# Mutating a minibinder against a Bacillaceae DUF2441 protein

On the DUF2441 domain-containing protein from Bacillaceae, the binder covered a largely hydrophobic surface. A helical stretch rich in aromatic side chains lay beside a loop and the start of another helix, which presented proline, leucine and methionine. Asparagines at the site offered hydrogen bonds.

Target sequence: MRTFYHLDRRGAIQEGQTLSLRSYSINSPIRAIKDHAQSLFIDGVTPHGNMYINSRGIPDNYSEWFFEYVRRCNFNDRPSRFQSFFSFLSLEELQRFKQKLNINKGTIYVVECQNYFKADMNLLGMPDSPLTMSWLANTYWSGESIKEPKIEPLWECLLTGPVKIIKKI

The starting design was a helical minibinder of 65 residues: SEAEEFARLPDNNQNHVLLASVMMIPGKLGDDPELAERFARFLSLSREERLDLFRYIDDRYLRRD

Backbone model:
């Protein structure tokens, strides 16, 4: 069991709450399509995962699905981003995340979870090259960082299993 | 070159790049029957066929140096 810092941007979290996966559905009149979609994440998804499962044709949406494809192909023992809650090992790292993405809203919680995977968020970019996109995804799931002296890694933790909300900061 | 870099990738990584290429050009599978036919077989392509498909997409739809 370990402590993390989670930014709640949706305003749906309370102290003492336990976050877990939830089942999802898609809007399709065709049973075979529904059965297939349900098979993708049998144990359920997080709110993040549900958003991307139900979104429609948004270009930025493709990167999340591409990363999941690469994960299933080459890194199947890594946790899916569709089934993870995102956090940071330190408040300093979370503040760097907020500064980098120009985020001024949200509530920070101290959370506890037993299982995590640490990955460099800098690799989640939107490149112009498919060679670069493939490299980003494979490097992300390997747990490595960009090997450039002036690029400081931004370590994000993908939490799986029950996430206990301990207190608000 | 990007074609040389692509040609050196492991098979699975070549497949990743081809998928990423198509995802970067939404709608073209419906508009380009040759692309649709070739991409329908993409998991069964040889390395030479994958390189040719990479060049096809890159030359027609993606930015070039």
């Amino acid at each position: 069991m370990r402590t993390f810092y989670h930014l709640d941007r949706r305003g749906a979290i309370q102290e003492g709450q336990t976050l877990s996966l939830r089942s999802y559905s898609i809007n399709s009149p065709i049973r075979a399509i529904k059965d297939h979609a349900q098979s993708l994440f049998i144990d359920g998804v997080t709110p993040h995962g549900n958003m991307y499962i139900n979104s429609r044709g948004i270009p930025d949406n493709y990167s999340e699905w591409f990363f999941e494809y690469v994960r299933r192909c080459n890194f199947n023992d890594r946790p899916s981003r569709f089934q993870s809650f995102f956090s940071f090992l330190s408040l300093e790292e979370l503040q760097r995340f907020k500064q980098k993405l120009n985020i001024n809203k949200g509530t920070i919680y101290v959370v506890e979870c037993q299982n995590y995977f640490k990955a460099d968020m800098n690799l989640l970019g939107m490149p112009d090259s498919p060679l670069t996109m493939s490299w980003l995804a494979n490097t992300y799931w390997s747990g490595e960082s960009i090997k450039e002296p002036k690029i400081e890694p931004l370590w994000e933790c993908l939490l799986t299993g029950p996430v206990k909300i301990i207190k608000k900061i | 070159s990007e074609a040389e870099e692509f040609a050196r990738l492991p098979d699975n990584n070549q497949n990743h790049v081809l998928l990423a290429s198509v995802m970067m050009i939404p709608g073209k599978l419906g508009d380009d029957p040759e692309l649709a036919e070739r991409f329908a077989r993409f998991l069964s392509l040889s390395r030479e066929e994958r390189l040719d498909l990479f060049r096809y997409i890159d030359d027609r739809y993606l930015r070039r140096d």

All structures and changes in binding described here were predicted by a computational model, and none was measured. Each variant was built from the best binder so far, called the working design, and compared with it. Mutations were always in the binder, and target residues are labelled as such.

## H16W

H16, in binder helix 2, lay against target F66, Y69 and V70 and formed a hydrogen bond with target N138. With tryptophan there, predicted binding was weaker. The variant could not be placed reliably, perhaps because the larger ring could not reproduce the fit and hydrogen bonding of histidine.

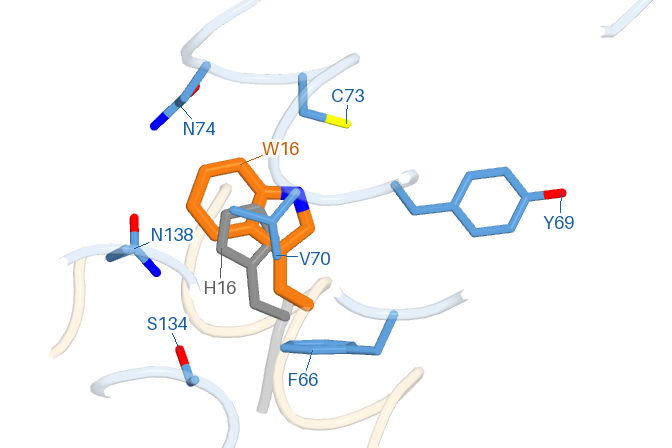
H16W, with the old side chain in gray, the new one in orange, and target residues including F66, Y69, V70 and N138 in blue. Only one of the repeated predictions is pictured each time, with dashes for its possible hydrogen bonds; only those that persist from model to model count as bonds in the text.

## L62Y

L62, in a loop near the binder's C terminus, rested on target P130. Its mutation to tyrosine was predicted to be beneficial, and L62Y entered the working design. The tyrosine met the same proline. Aromatic rings often stack well on proline rings, which may explain the gain.

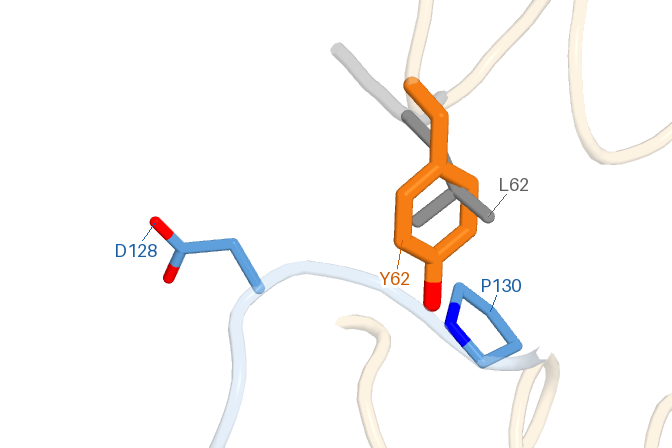
L62Y beside target D128 and P130.

## L9S/N13H

The binder's loop residue L9 grazed target L131, while its N13 lightly touched target N74, S134 and N138. Predicted affinity fell sharply with serine and histidine in their places, and no dependable binding mode emerged. Serine may have removed hydrophobic support from the loop, but this variant did not separate the two mutations.

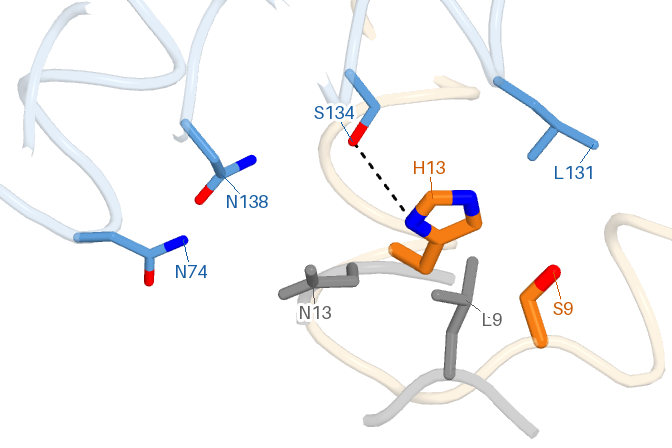
L9S/N13H with target N74, L131, S134 and N138.

## A20K

A20, in binder helix 2, nestled among target F66, P130 and M133. The lysine variant scored far below the working design, and its position on the target was uncertain. A hydrophobic recess that suited a methyl group probably had no room for a long side chain and no way to compensate its charge.

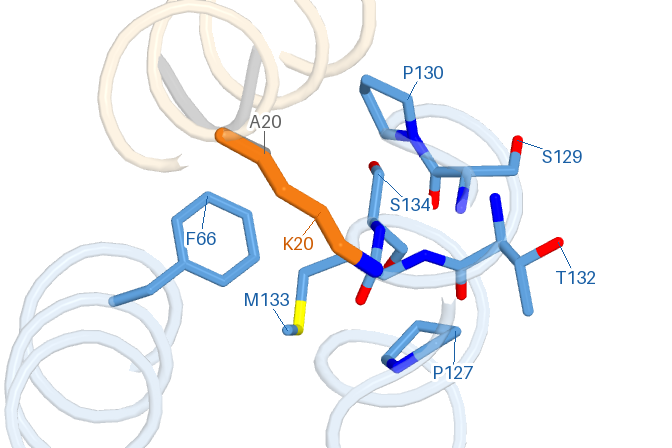
A20K overlaid on the earlier pose, near target F66, P130 and M133.

## M23N

Binder M23 leaned on the rings of target Y62 and F66. The predicted effect of asparagine was strongly negative, with no clear docking arrangement. The short, polar amide was probably a poor substitute for a flexible, sulfur-bearing chain that could spread across aromatic faces.

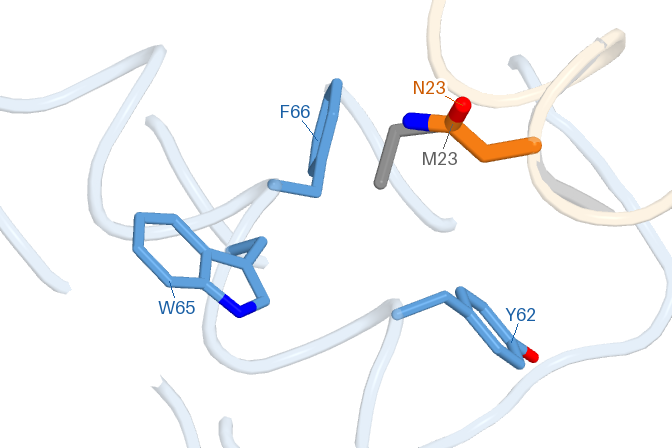
M23N overlaid on the earlier pose, with target Y62, W65 and F66.

## V17M/M24L

Binder V17 contacted target P130 and L131, and binder M24 reached across target Y62, D128, S129, P130 and M133. Predicted binding was much weaker for the double mutant, which lacked a reliable pose. Either the extra length at position 17 or the new branch at position 24 could have spoiled a close fit.

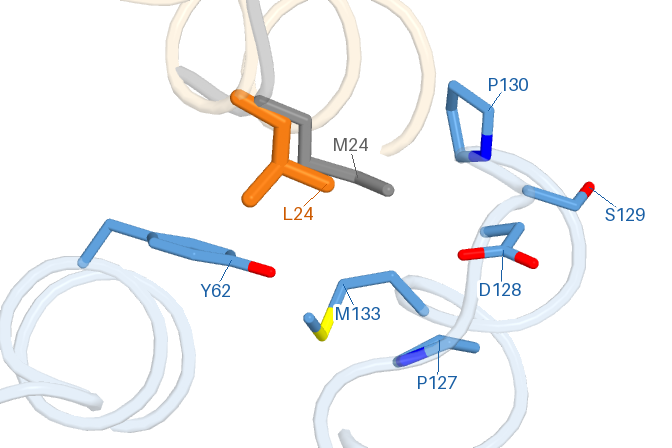
M24L overlaid on the earlier pose, near target Y62, D128, S129, P130 and M133.

## L19N/M23Y

Binder L19 covered target F66 and Y69, one helical turn from binder M23, which met target Y62 and F66. Asparagine and tyrosine together were predicted to be highly deleterious, and the complex was poorly defined. The amide may have been costly to bury, or the rigid ring may have crowded the target's aromatics.

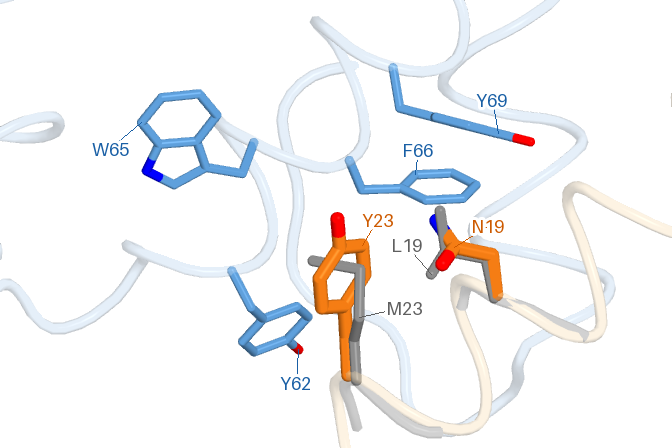
L19N/M23Y overlaid on the earlier pose, with target Y62, W65, F66 and Y69.

## F6G

F6, in binder helix 1, made only glancing contact with target L131 in the working design. With glycine, predicted affinity fell steeply and the binder found no settled placement. So light a contact hardly explained the loss. The ring may also have supported the binder's own fold, and glycine tends to destabilize helices.

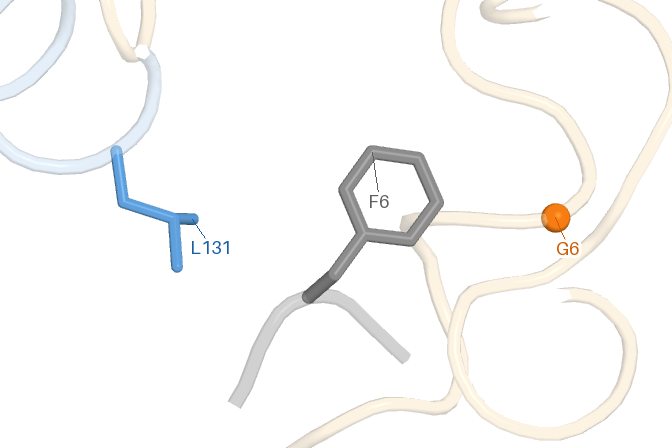
F6G overlaid on the earlier pose, beside target L131.

## N12M/L19V

Binder N12 formed a hydrogen bond with target N74, and binder L19 lay on target F66 and Y69. The variant with methionine and valine scored above the working design, so both mutations were carried forward alongside L62Y.

M12 gave up the hydrogen bond and brushed target C73 and N74. V19 retained both aromatic partners, while binder H16 lost its packing against target F66. These contacts did not readily explain the gain. Methionine favors helices more than asparagine does, which may have helped, but neither mutation was tested alone.

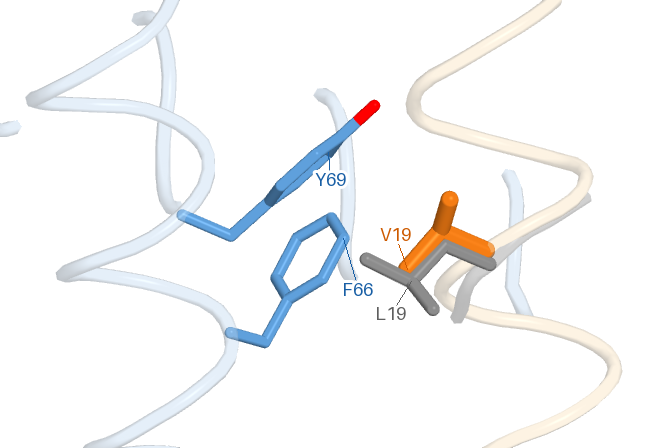
L19V with target F66 and Y69.

## E2S/V17I

E2, in binder helix 1, lay alongside target L131, and binder V17 sat against target P130 and L131. Changing them to serine and isoleucine had a large negative predicted effect and left the binding mode unresolved. Even one added carbon may have been too much at position 17, although shortening residue 2 could also have been responsible.

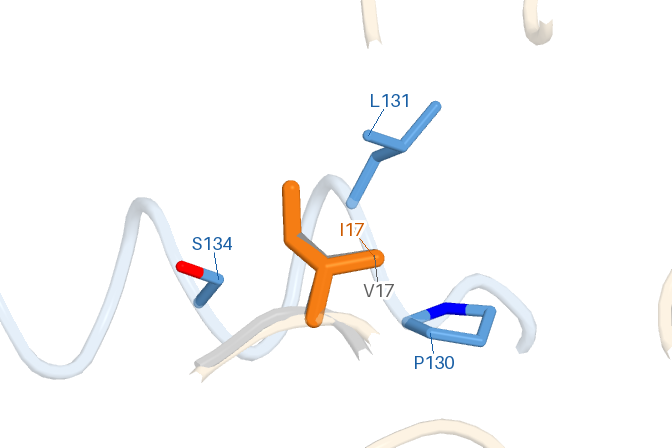
V17I with target P130, L131 and S134.

## A20G/S21M/F42Y

Binder A20 faced target F66, P130 and M133, and its neighbor S21 adjoined target P130. F42, in binder helix 3, skimmed target Y69. The triple mutant scored far below the working design and gave no trustworthy pose. Glycine might have loosened helix 2, or methionine might have crowded the proline, but a contribution from F42Y could not be excluded.

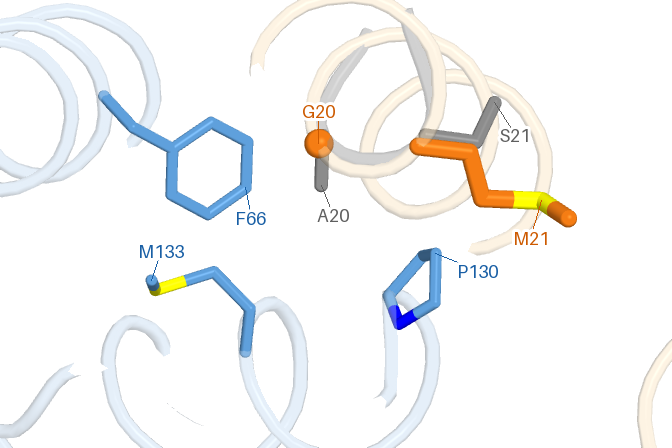
A20G/S21M overlaid on the earlier pose, with target F66, P130 and M133.

## E5I/L9F/M23Q

Binder E5 rested against target L131, which binder L9 only just reached. Binder M23 now spanned target Y62, W65 and F66. With all three mutated, predicted binding was far weaker and the binder's placement doubtful. Glutamine, like asparagine before it, would bring an amide to the aromatic patch. That was a plausible cause, though the other mutations may have shared in the loss.

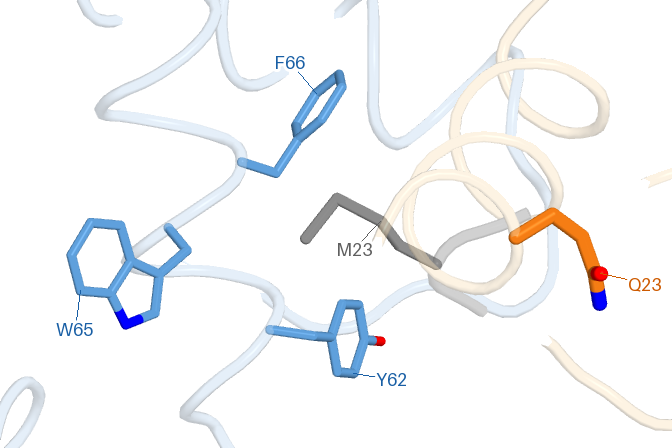
M23Q overlaid on the earlier pose, with target Y62, W65 and F66.

## E2V/A20L

Binder E2 flanked target L131, and binder A20 occupied the space between target F66, P130 and M133. Valine and leucine at these positions were predicted to be strongly deleterious. No convincing complex resulted. Although E2V confounded the comparison, the result agreed with A20K in suggesting a size limit at position 20, even for an uncharged side chain.

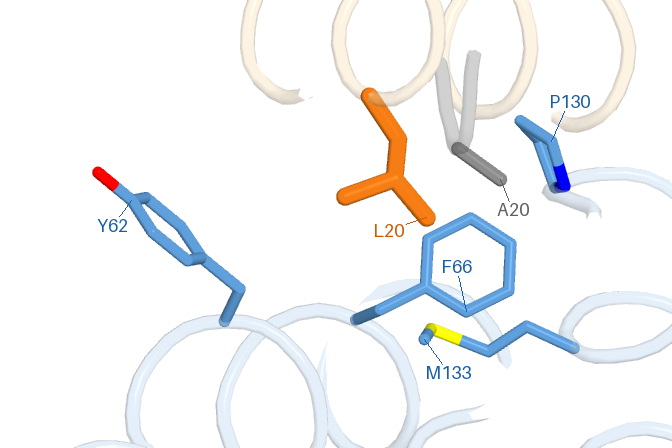
A20L with target Y62, F66, P130 and M133.

## V17L

Binder V17, in contact with target P130 and L131, was next mutated alone. Leucine made predicted affinity fall a long way, and the pose became unreliable. Since both side chains are hydrophobic, shape was the likely cause. The earlier variants containing methionine or isoleucine here were also consistent with a space suited to valine.

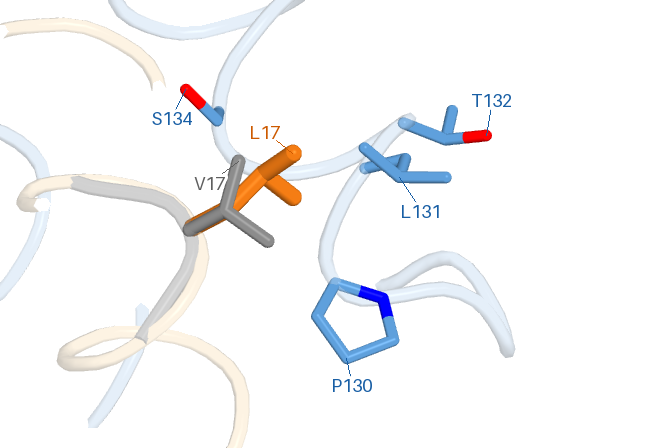
V17L overlaid on the earlier pose, with target P130, L131, T132 and S134.

## N13D

Binder N13 made marginal contact with target S134 and N138. The aspartate variant scored below the working design. D13 kept the same light contacts, so these did not account for the difference. A negative charge may have been unfavorable when partly shielded from water beside neutral partners.

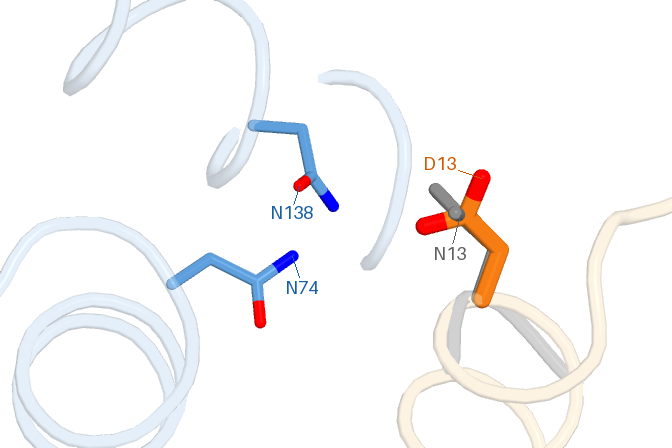
N13D with target N74 and N138.

## H16L

In the working design, binder H16 pressed against target Y69 and V70 and still formed its hydrogen bond with target N138. Predicted binding was much weaker with leucine.

L16 contacted target F66, V70 and C73 but could not make that bond. Binder N13 gained a hydrogen bond to target N74, whereas binder V19 lost its packing with target F66 and Y69, and binder A20 with target M133. Together with H16W, this suggested that the shape and polarity of histidine helped to align helix 2.

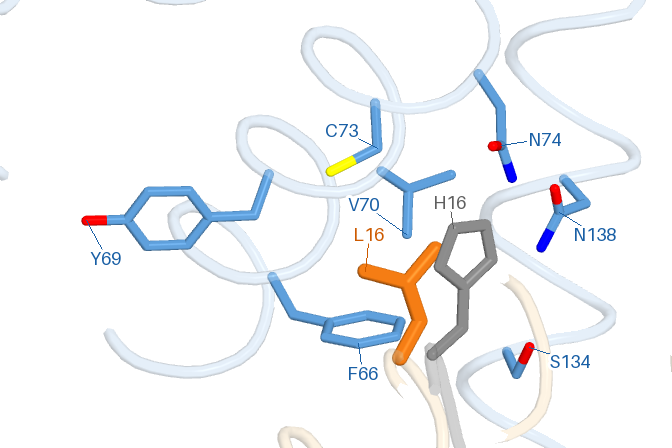
H16L among target residues including F66, Y69, V70, C73 and N138.

## N13H/D31E/L45Y

Binder N13 lay just within reach of target S134 and N138, while the binder's loop residues D31 and L45 had no consistent contact with the target. Predicted affinity rose with histidine, glutamate and tyrosine, and all three joined the working design.

H13 touched the same residues just as lightly, and neither E31 nor Y45 engaged the target, so the contacts left the gain unexplained. The result did show that H13 could be accommodated, which cast suspicion on L9S in the earlier pairing, although the background had since changed.

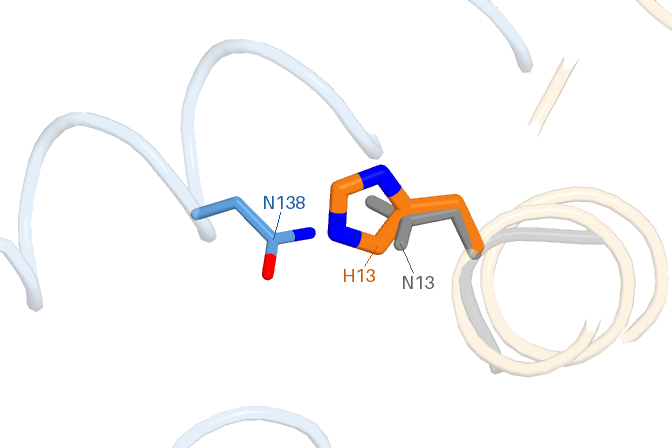
N13H beside target N138.

## F6I

Binder F6 now sat against target L131. The predicted effect of isoleucine was large and negative, and the variant could not be docked with confidence. As both glycine and a sizeable aliphatic residue had fared poorly, the position probably depended on the shape of phenylalanine, either to cover the leucine or to brace helix 1.

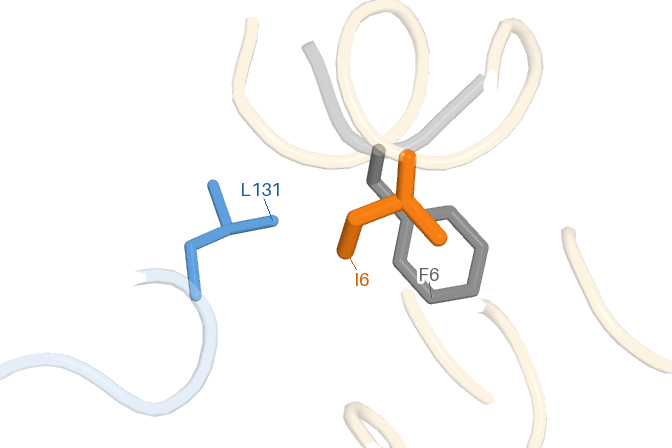
F6I beside target L131.

## E2H/N15L/S21L

Binder E2 contacted target L131, binder N15 grazed target Y69, and binder S21 abutted target P130. With histidine and two leucines, the variant scored far below the working design and had no well-defined pose. Like the earlier S21M, S21L added bulk beside the proline and may have caused crowding, but neither was tested alone.

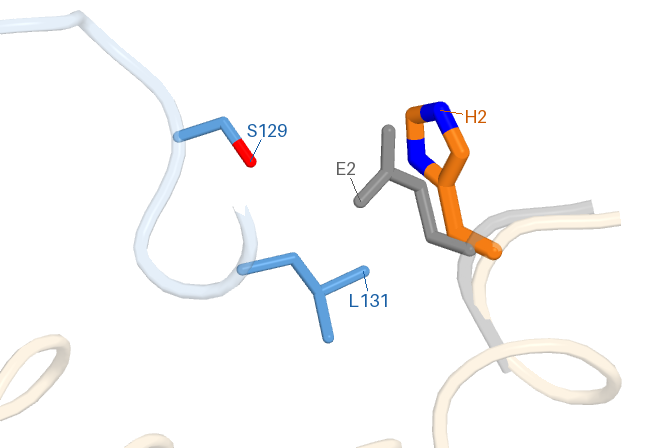
E2H overlaid on the earlier pose, with target S129 and L131.

## N12M/N13H/L19V/D31E/L45Y/L62Y combined

The best design overall carried these six mutations. Its predicted binding was far stronger than that of the starting design, and its interface was modelled with confidence.

Final sequence: SEAEEFARLPDMHQNHVLVASVMMIPGKLGEDPELAERFARFLSYSREERLDLFRYIDDRYYRRD

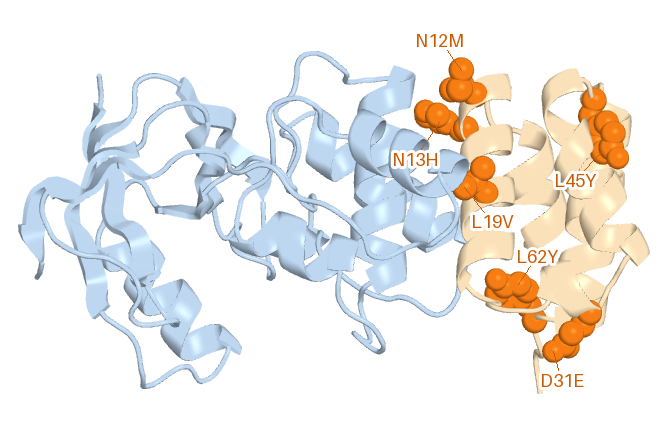
The final complex, with the target in pale blue, the binder in pale orange and the mutated side chains as orange spheres.

## What the predictions favored against this target

Binder helix 2 carried most of the interface. The predictions favored histidine at position 16, which in the final design lay on target Y69 and V70 and formed hydrogen bonds with target N74 and N138. Around target P130 they favored compact binder residues: V17, A20 and, less certainly, S21. Hydrophobic side chains suited the aromatic patch, with binder V19 on target F66 and Y69, and binder M23 on target Y62, W65 and F66. Binder M24 extended the cover to the target's loop.

Outside that helix, the predictions favored phenylalanine at position 6, which joined binder E2 and E5 around target L131, and tyrosine at binder position 62 against target P130. The other retained mutations were supported only as groups.

The changes to avoid, by these predictions, were added bulk at positions 17 and 20, amides at position 23, aspartate at position 13, and replacement of binder H16 or F6, even by a sizeable hydrophobic residue.